Designing an antibody Fv against a Sphingobium FluMu domain

An arginine in a surface loop is the most distinctive residue of this site on the Mu-like prophage FluMu N-terminal domain-containing protein from Sphingobium. All structures here are computed, and every reported effect rests on a prediction of the interface rather than a measurement.

Target sequence: MKIVNLSGPAVIAGAVRYPIEGALTVTDQQAEQLEKSGRLDGEPEDLPVEDEQQETSAKPKRGAAIKES

Starting Fv: VH: QVQLQESGPGLVKPSETLSLTCTVSGGSESGEFLSWVRQPPGKGLEWIGYIFDEGLTFYNPSLKSRLTISVDMSKSQFSLTLSSATAADTAVYYCAREGQGGNAFILAYWGQGTLVTVSS VL: DIVMTQSPLSLPVTPGEPASISCRSSQSSTPFLGRRMLAWYLQKPGQSPQLLIYLASNAASGVPDRFSGSGSGTDFTLKISRVEAEDVGVYYCMQLTQASYTFGQGTRLEIK

The predicted pose of the binder on its target:
């Protein structure tokens, strides 16, 4: 999934979307299509997977480590 | 190279239907927004509406009740009809096409325009 | 509808001097109105409009460097650094945040 901003109207999933709608979450394939057709303002950004660059490794280990430690 | 050419009757009687066609040549085979814009003599530009492919339209609310935009893909043409014409519909009518690549802008390429006069 | 207001409506300029045209949106700055969703067009005498600037500041293909656009939010400006005789015509701004798309009323630039 990607986050994109439109530079003008674009058809996504059979409906016209507009820049006034704000950042849109779309599939990687949709983002590629929009970029190739010149419909984006700025580059697509990866959807922040809340755990991906986060300290997901800091998650439940705290709970488990407390129990075991 | 994108080329657009408007055609249709230059004179329309009041209460009759104003009807225009735009022939589009060149450009991409992919979907694109196609628009109509008009300009009453000596006045500013007014956007009329768009069509995307054969079915997705948006019409200027002030004209919506009288307006139809349609596409004939086999002839590379799109059309405007405006029913119940009045003198206020006298204008130069332009068709316009969005750009592509880094230029995907809704009104990037314009036809030459055609004057339509609504008069008794 | 979003109303676009241009200033001035008439702009006589001596060749070689700069020119500046203002365009203001009736909508308050929202994130998208502030994102430069504005285009500038020039309609030379007897011709169709032609795109000059898109996304507030990007020059369209073939547009001379003397044309520049700026602004965000509700206030946008087109500047011509050194006006030439071929720049005569009517300049329109147009908002692109959503349909229905709307133009400013136009600024007529003339050589005096």

Numbering is sequential along each chain. The arginine, target R39, meets heavy-chain G31, F33 and E98, while nearby target D41 pairs with light-chain R35. Target V11 and V16, on strands, offer a nonpolar surface to the heavy chain, and target Y18, P19 and I20 lie against the light chain.

We begin with heavy-chain G31I, in CDR-H1, where the glycine makes a backbone hydrogen bond to target R39. The predicted outcome for binding is a steep decline. The variant has no reliable placement on the target. A β-branched residue may be unable to adopt the backbone shape this bond requires.

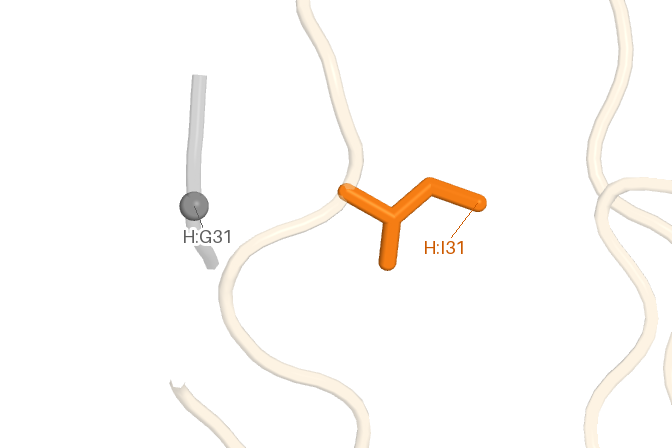
Heavy-chain G31I is laid onto the earlier pose with no target residue near enough to draw; close-ups show old side chains in gray, new ones in orange and target residues in blue. Throughout, dashed lines are the polar contacts of just the one model drawn; the description keeps to bonds found in a majority of the models.

Light-chain Y101H changes a CDR-L3 tyrosine that only grazes target P9 and Y18. Against the running best, it is predicted to leave a much poorer binder. No dependable pose emerges. Such faint contacts do not explain the loss, though the tyrosine may support neighboring loops.

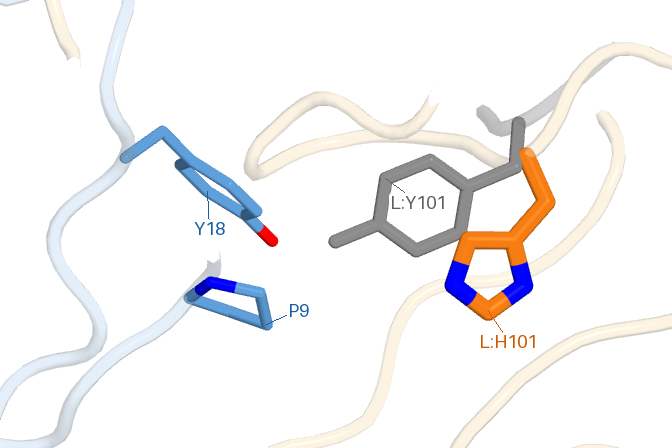
Light-chain Y101H is laid onto the earlier pose beside target P9 and Y18.

Heavy-chain F33V replaces a CDR-H1 ring that rests against target P9, V16 and R39. Introduced into the running best, it produces a loss in predicted binding. The docking becomes uncertain, plausibly because valine is too short to span all three residues.

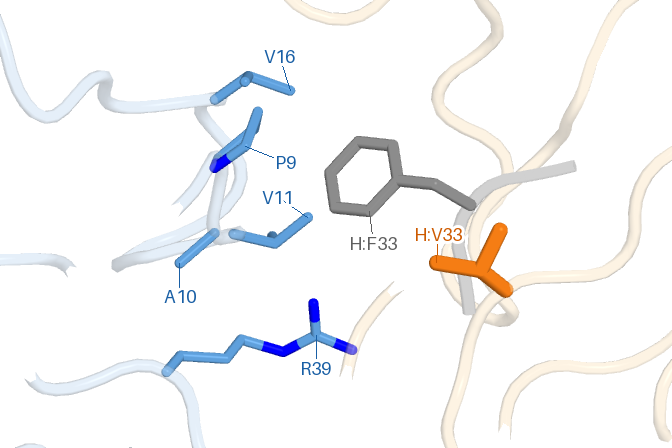
Heavy-chain F33V is shown with target P9, A10, V11, V16 and R39.

Light-chain L33R alters a CDR-L1 leucine with no consistent target contact. The prediction is a better binder than the running best, and the mutation is carried forward. The arginine lies against target N5 and forms a salt bridge with target D41. The pose shifts: heavy-chain L56 gains target G14 and heavy-chain F105 gains target G8 and P9, while light-chain Q98 loses target I20 and light-chain A99 loses target Y18. A second positive charge at the aspartate probably drives the gain, although the repacking may contribute.

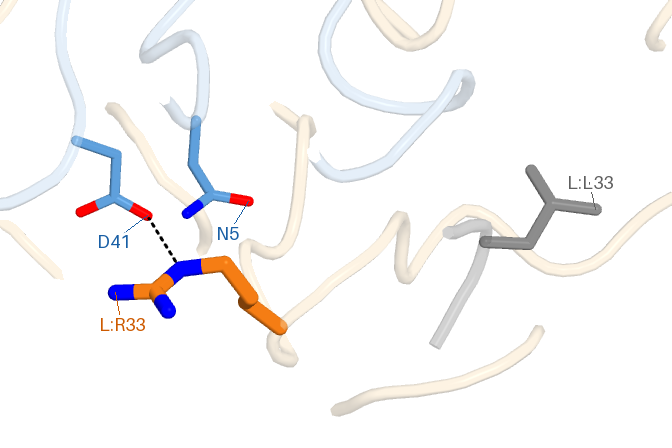
Light-chain L33R is shown with target N5 and D41, the old binder laid onto the new pose.

The next step repeats heavy-chain G31I on this new background, where the glycine backbone still bonds to target R39. Predicted affinity stands far below that of the running best. Again no pose can be trusted, so the added salt bridge does not appear to compensate.

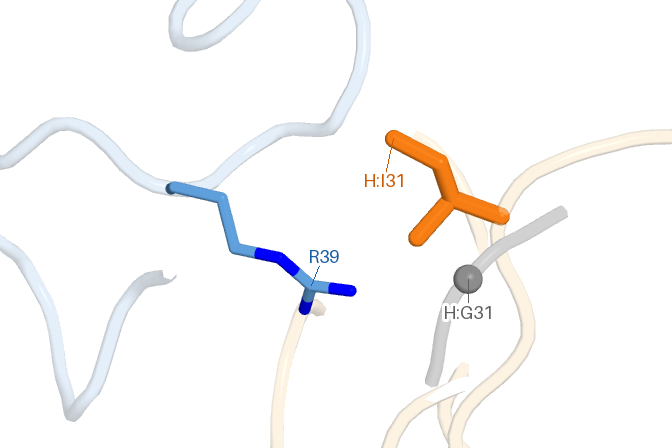
Heavy-chain G31I is shown with target R39.

Heavy-chain F33I revisits the ring covering target P9, V16 and R39. The computed outcome is a sharp decline in binding. The complex is left poorly defined. Isoleucine, like valine, is hydrophobic, which suggests that the flat aromatic shape matters too.

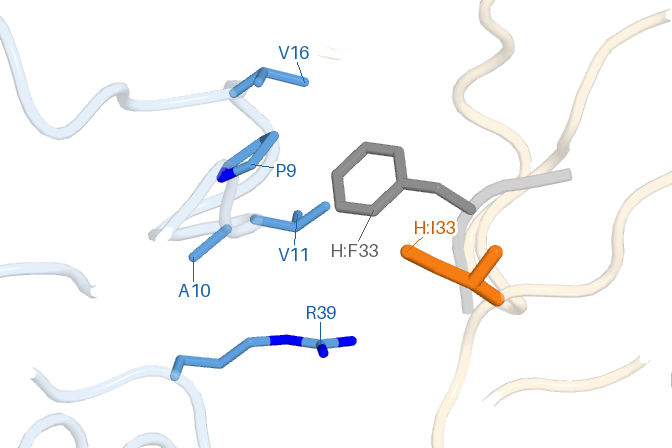
Heavy-chain F33I is shown with target P9, A10, V11, V16 and R39.

Heavy-chain E98Q changes the CDR-H3 glutamate that forms a salt bridge with target R39. It is predicted to leave a far poorer binder than the running best. The variant finds no convincing pose. Glutamine keeps nearly the same shape, so the missing charge is the likely cause.

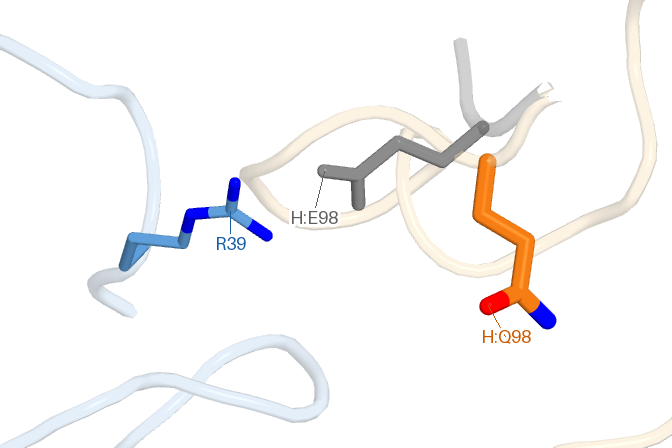
Heavy-chain E98Q is laid onto the earlier pose beside target R39.

Heavy-chain E98W puts a large ring in place of the same partner of target R39. It produces a large loss in modelled binding. No clear docking results. Tryptophan can stack on arginine, but here that seems no substitute for a carboxylate.

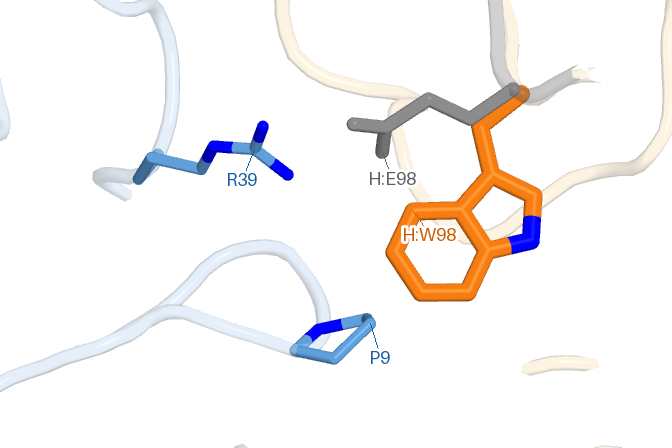
Heavy-chain E98W is laid onto the earlier pose beside target P9 and R39.

Light-chain P31D replaces a CDR-L1 proline that leans on target I20. The variant is predicted to be about on par with the running best and is not kept. The pose shifts, but aspartate still touches target I20, so this contact apparently does not require proline.

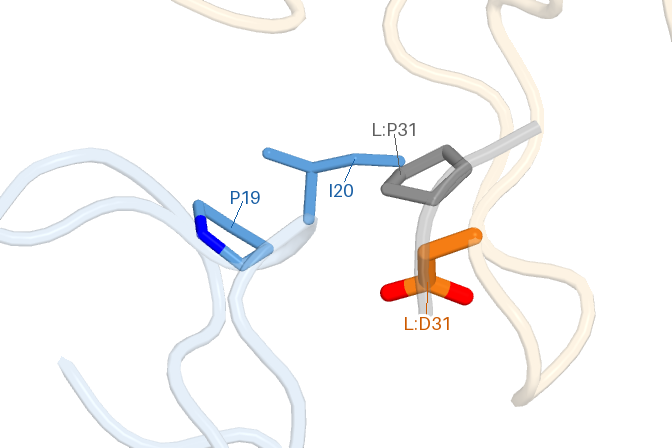
Light-chain P31D is shown with target P19 and I20, the old binder laid onto the new pose.

Heavy-chain A104L enlarges a CDR-H3 alanine that just brushes target G38 and R39. Expected affinity stands roughly level with that of the running best, which stays in place. The leucine makes no lasting contact, so its extra surface probably goes unused.

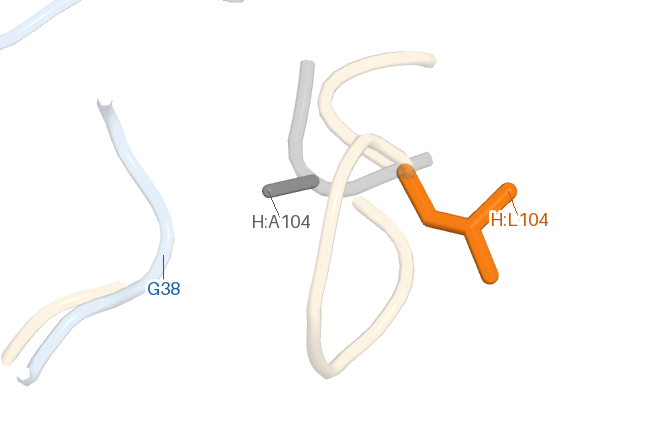
Heavy-chain A104L is shown with target G38.

Light-chain M37I changes a CDR-L1 methionine now only lightly touching target S7, G8 and P19. The predicted outcome is a severe decline in binding. The placement becomes unreliable. The contacts give little explanation, although a branched side chain may fit the loop base less well than flexible methionine.

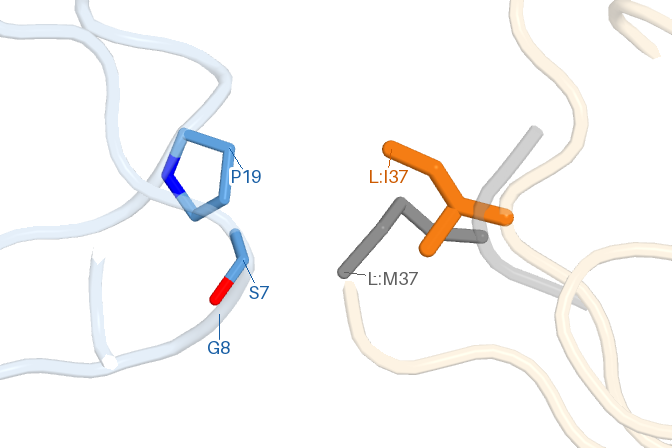
Light-chain M37I is laid onto the earlier pose beside target S7, G8 and P19.

Light-chain T97D alters a CDR-L3 threonine that sits against target I20. Against the running best, it is predicted to leave a much weaker binder. Aspartate holds no steady contact, and the pose moves. Light-chain Q98 regains target I20, but heavy-chain L56 loses target G14, light-chain F32 loses target G22, and the bridge from light-chain R33 to target D41 breaks. A charge seems poorly suited to this spot beside the isoleucine.

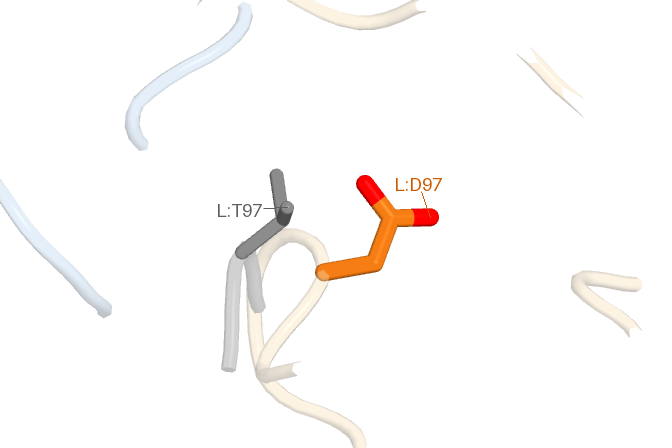
Light-chain T97D is shown with the old binder laid onto the new pose and no target residue near enough to draw.

Light-chain P31W returns to the proline on target I20. Introduced into the running best, it produces a large drop in computed binding. Tryptophan touches both target P19 and I20, but heavy-chain Y50 and L56 lose target V16 and G14, respectively. Since aspartate is tolerated, bulk is the likely problem: a local contact comes at the expense of packing elsewhere.

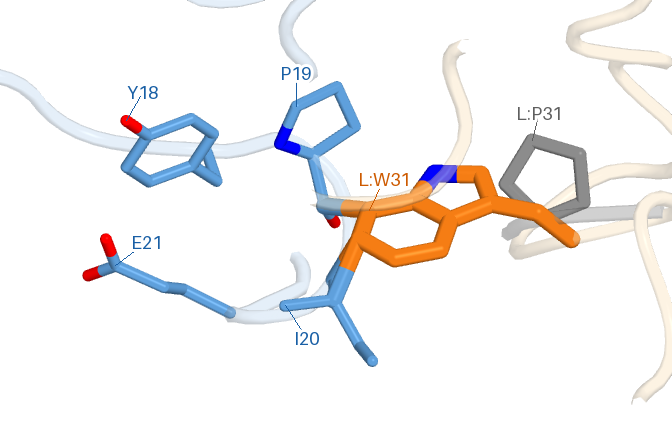
Light-chain P31W is shown with target Y18, P19, I20 and E21, the old binder laid onto the new pose.

Light-chain Q98T shortens a CDR-L3 glutamine lying against target Y18. The prediction is a far poorer binder than the running best. No credible pose remains, perhaps because threonine cannot reach along the tyrosine ring.

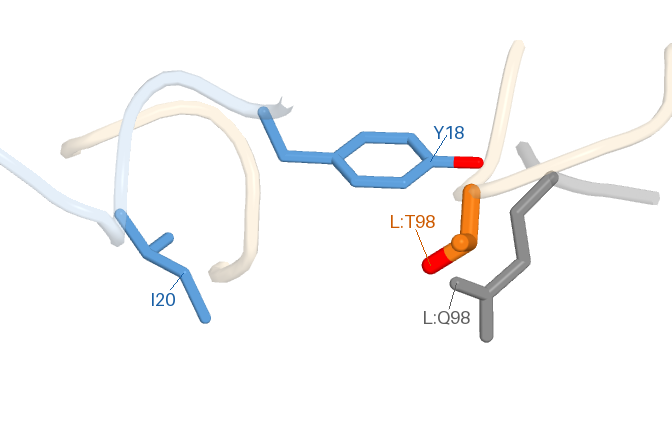
Light-chain Q98T is shown with target Y18 and I20.

Heavy-chain F33N puts a polar residue in place of the ring on target P9, V16 and R39. Predicted affinity stands far below that of the running best. The docking is again unresolved. Like valine and isoleucine, asparagine lacks the broad face that this patch seems to need.

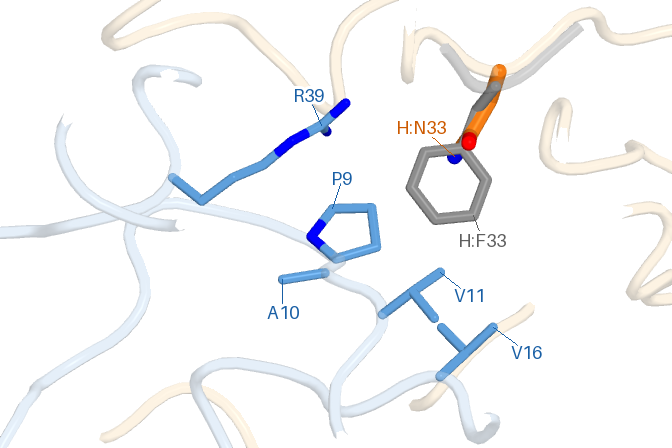
Heavy-chain F33N is laid onto the earlier pose beside target P9, A10, V11, V16 and R39.

Heavy-chain E98G removes the side chain that pairs with target R39. The modelled outcome is a steep decline in binding, with no dependable pose. Similar, larger and smaller replacements all do badly, pointing to the negative charge that each lacks.

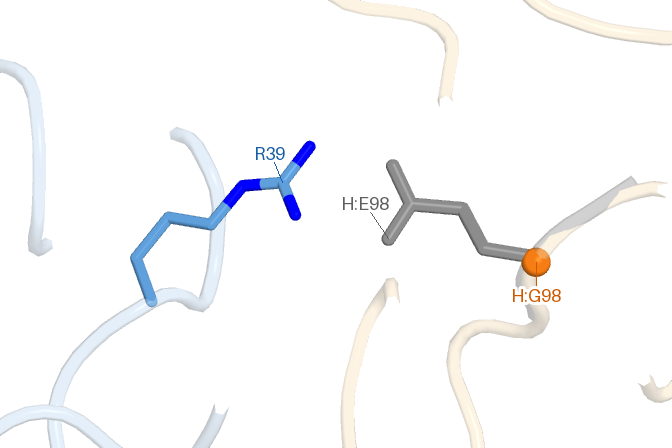
Heavy-chain E98G is laid onto the earlier pose beside target R39.

Light-chain F32N replaces a CDR-L1 phenylalanine resting on target G22. Against the running best, it is predicted to leave a better binder, and it is kept. Asparagine retains that contact and adds hydrogen bonds to target N5 and the backbone of target P19, while light-chain R33 gains packing against target D41. The amide probably satisfies polar groups that a phenyl ring cannot.

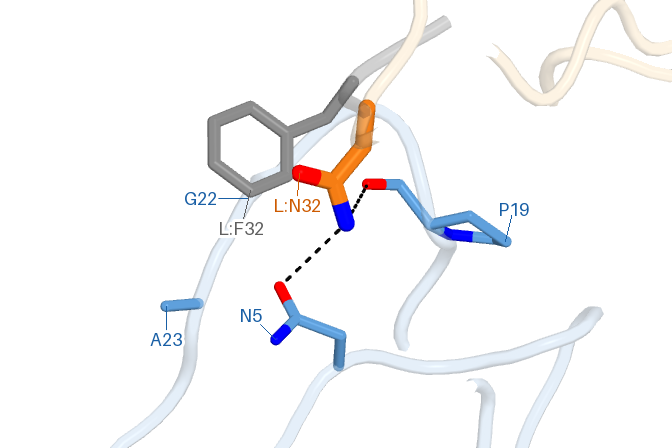
Light-chain F32N is shown with target N5, P19, G22 and A23.

The best design overall carries light-chain L33R and F32N. It is predicted to bind far better than the start, with moderate confidence in the modelled interface.

Final Fv: VH: QVQLQESGPGLVKPSETLSLTCTVSGGSESGEFLSWVRQPPGKGLEWIGYIFDEGLTFYNPSLKSRLTISVDMSKSQFSLTLSSATAADTAVYYCAREGQGGNAFILAYWGQGTLVTVSS VL: DIVMTQSPLSLPVTPGEPASISCRSSQSSTPNRGRRMLAWYLQKPGQSPQLLIYLASNAASGVPDRFSGSGSGTDFTLKISRVEAEDVGVYYCMQLTQASYTFGQGTRLEIK

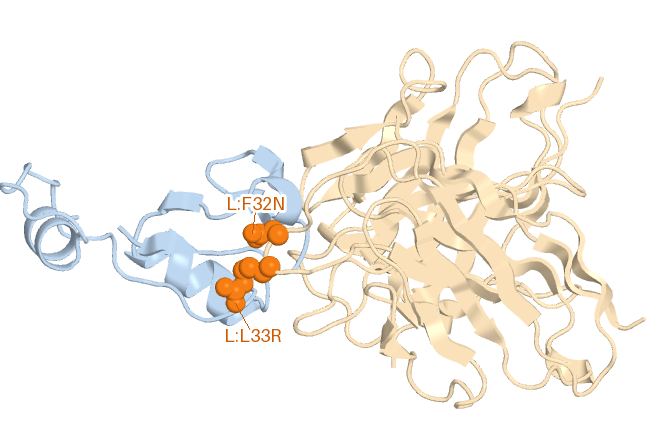
The final complex shows the target in pale blue, the binder in pale orange and the side chains that differ from the start as orange spheres.

Around target R39, the predictions favor a carboxylate at heavy-chain 98, glycine at heavy-chain 31, and an aromatic ring at heavy-chain 33 that also covers target P9 and V16. At target D41 and N5, they favor arginine at light-chain 33 and a small hydrogen-bonding amide at light-chain 32. Light-chain R35 and heavy-chain Y50, F52, L56 and F105 also carry contacts, though no step tests them.

The predictions further favor keeping light-chain T97 against target I20, light-chain Q98 against target Y18, and light-chain M37 and Y101 despite their faint contacts. Extra bulk at heavy-chain 104 brings no predicted benefit. The changes they argue against are a large ring at light-chain 31, a negative charge at light-chain 97, and any loss of the charge, ring or glycine that surrounds target R39.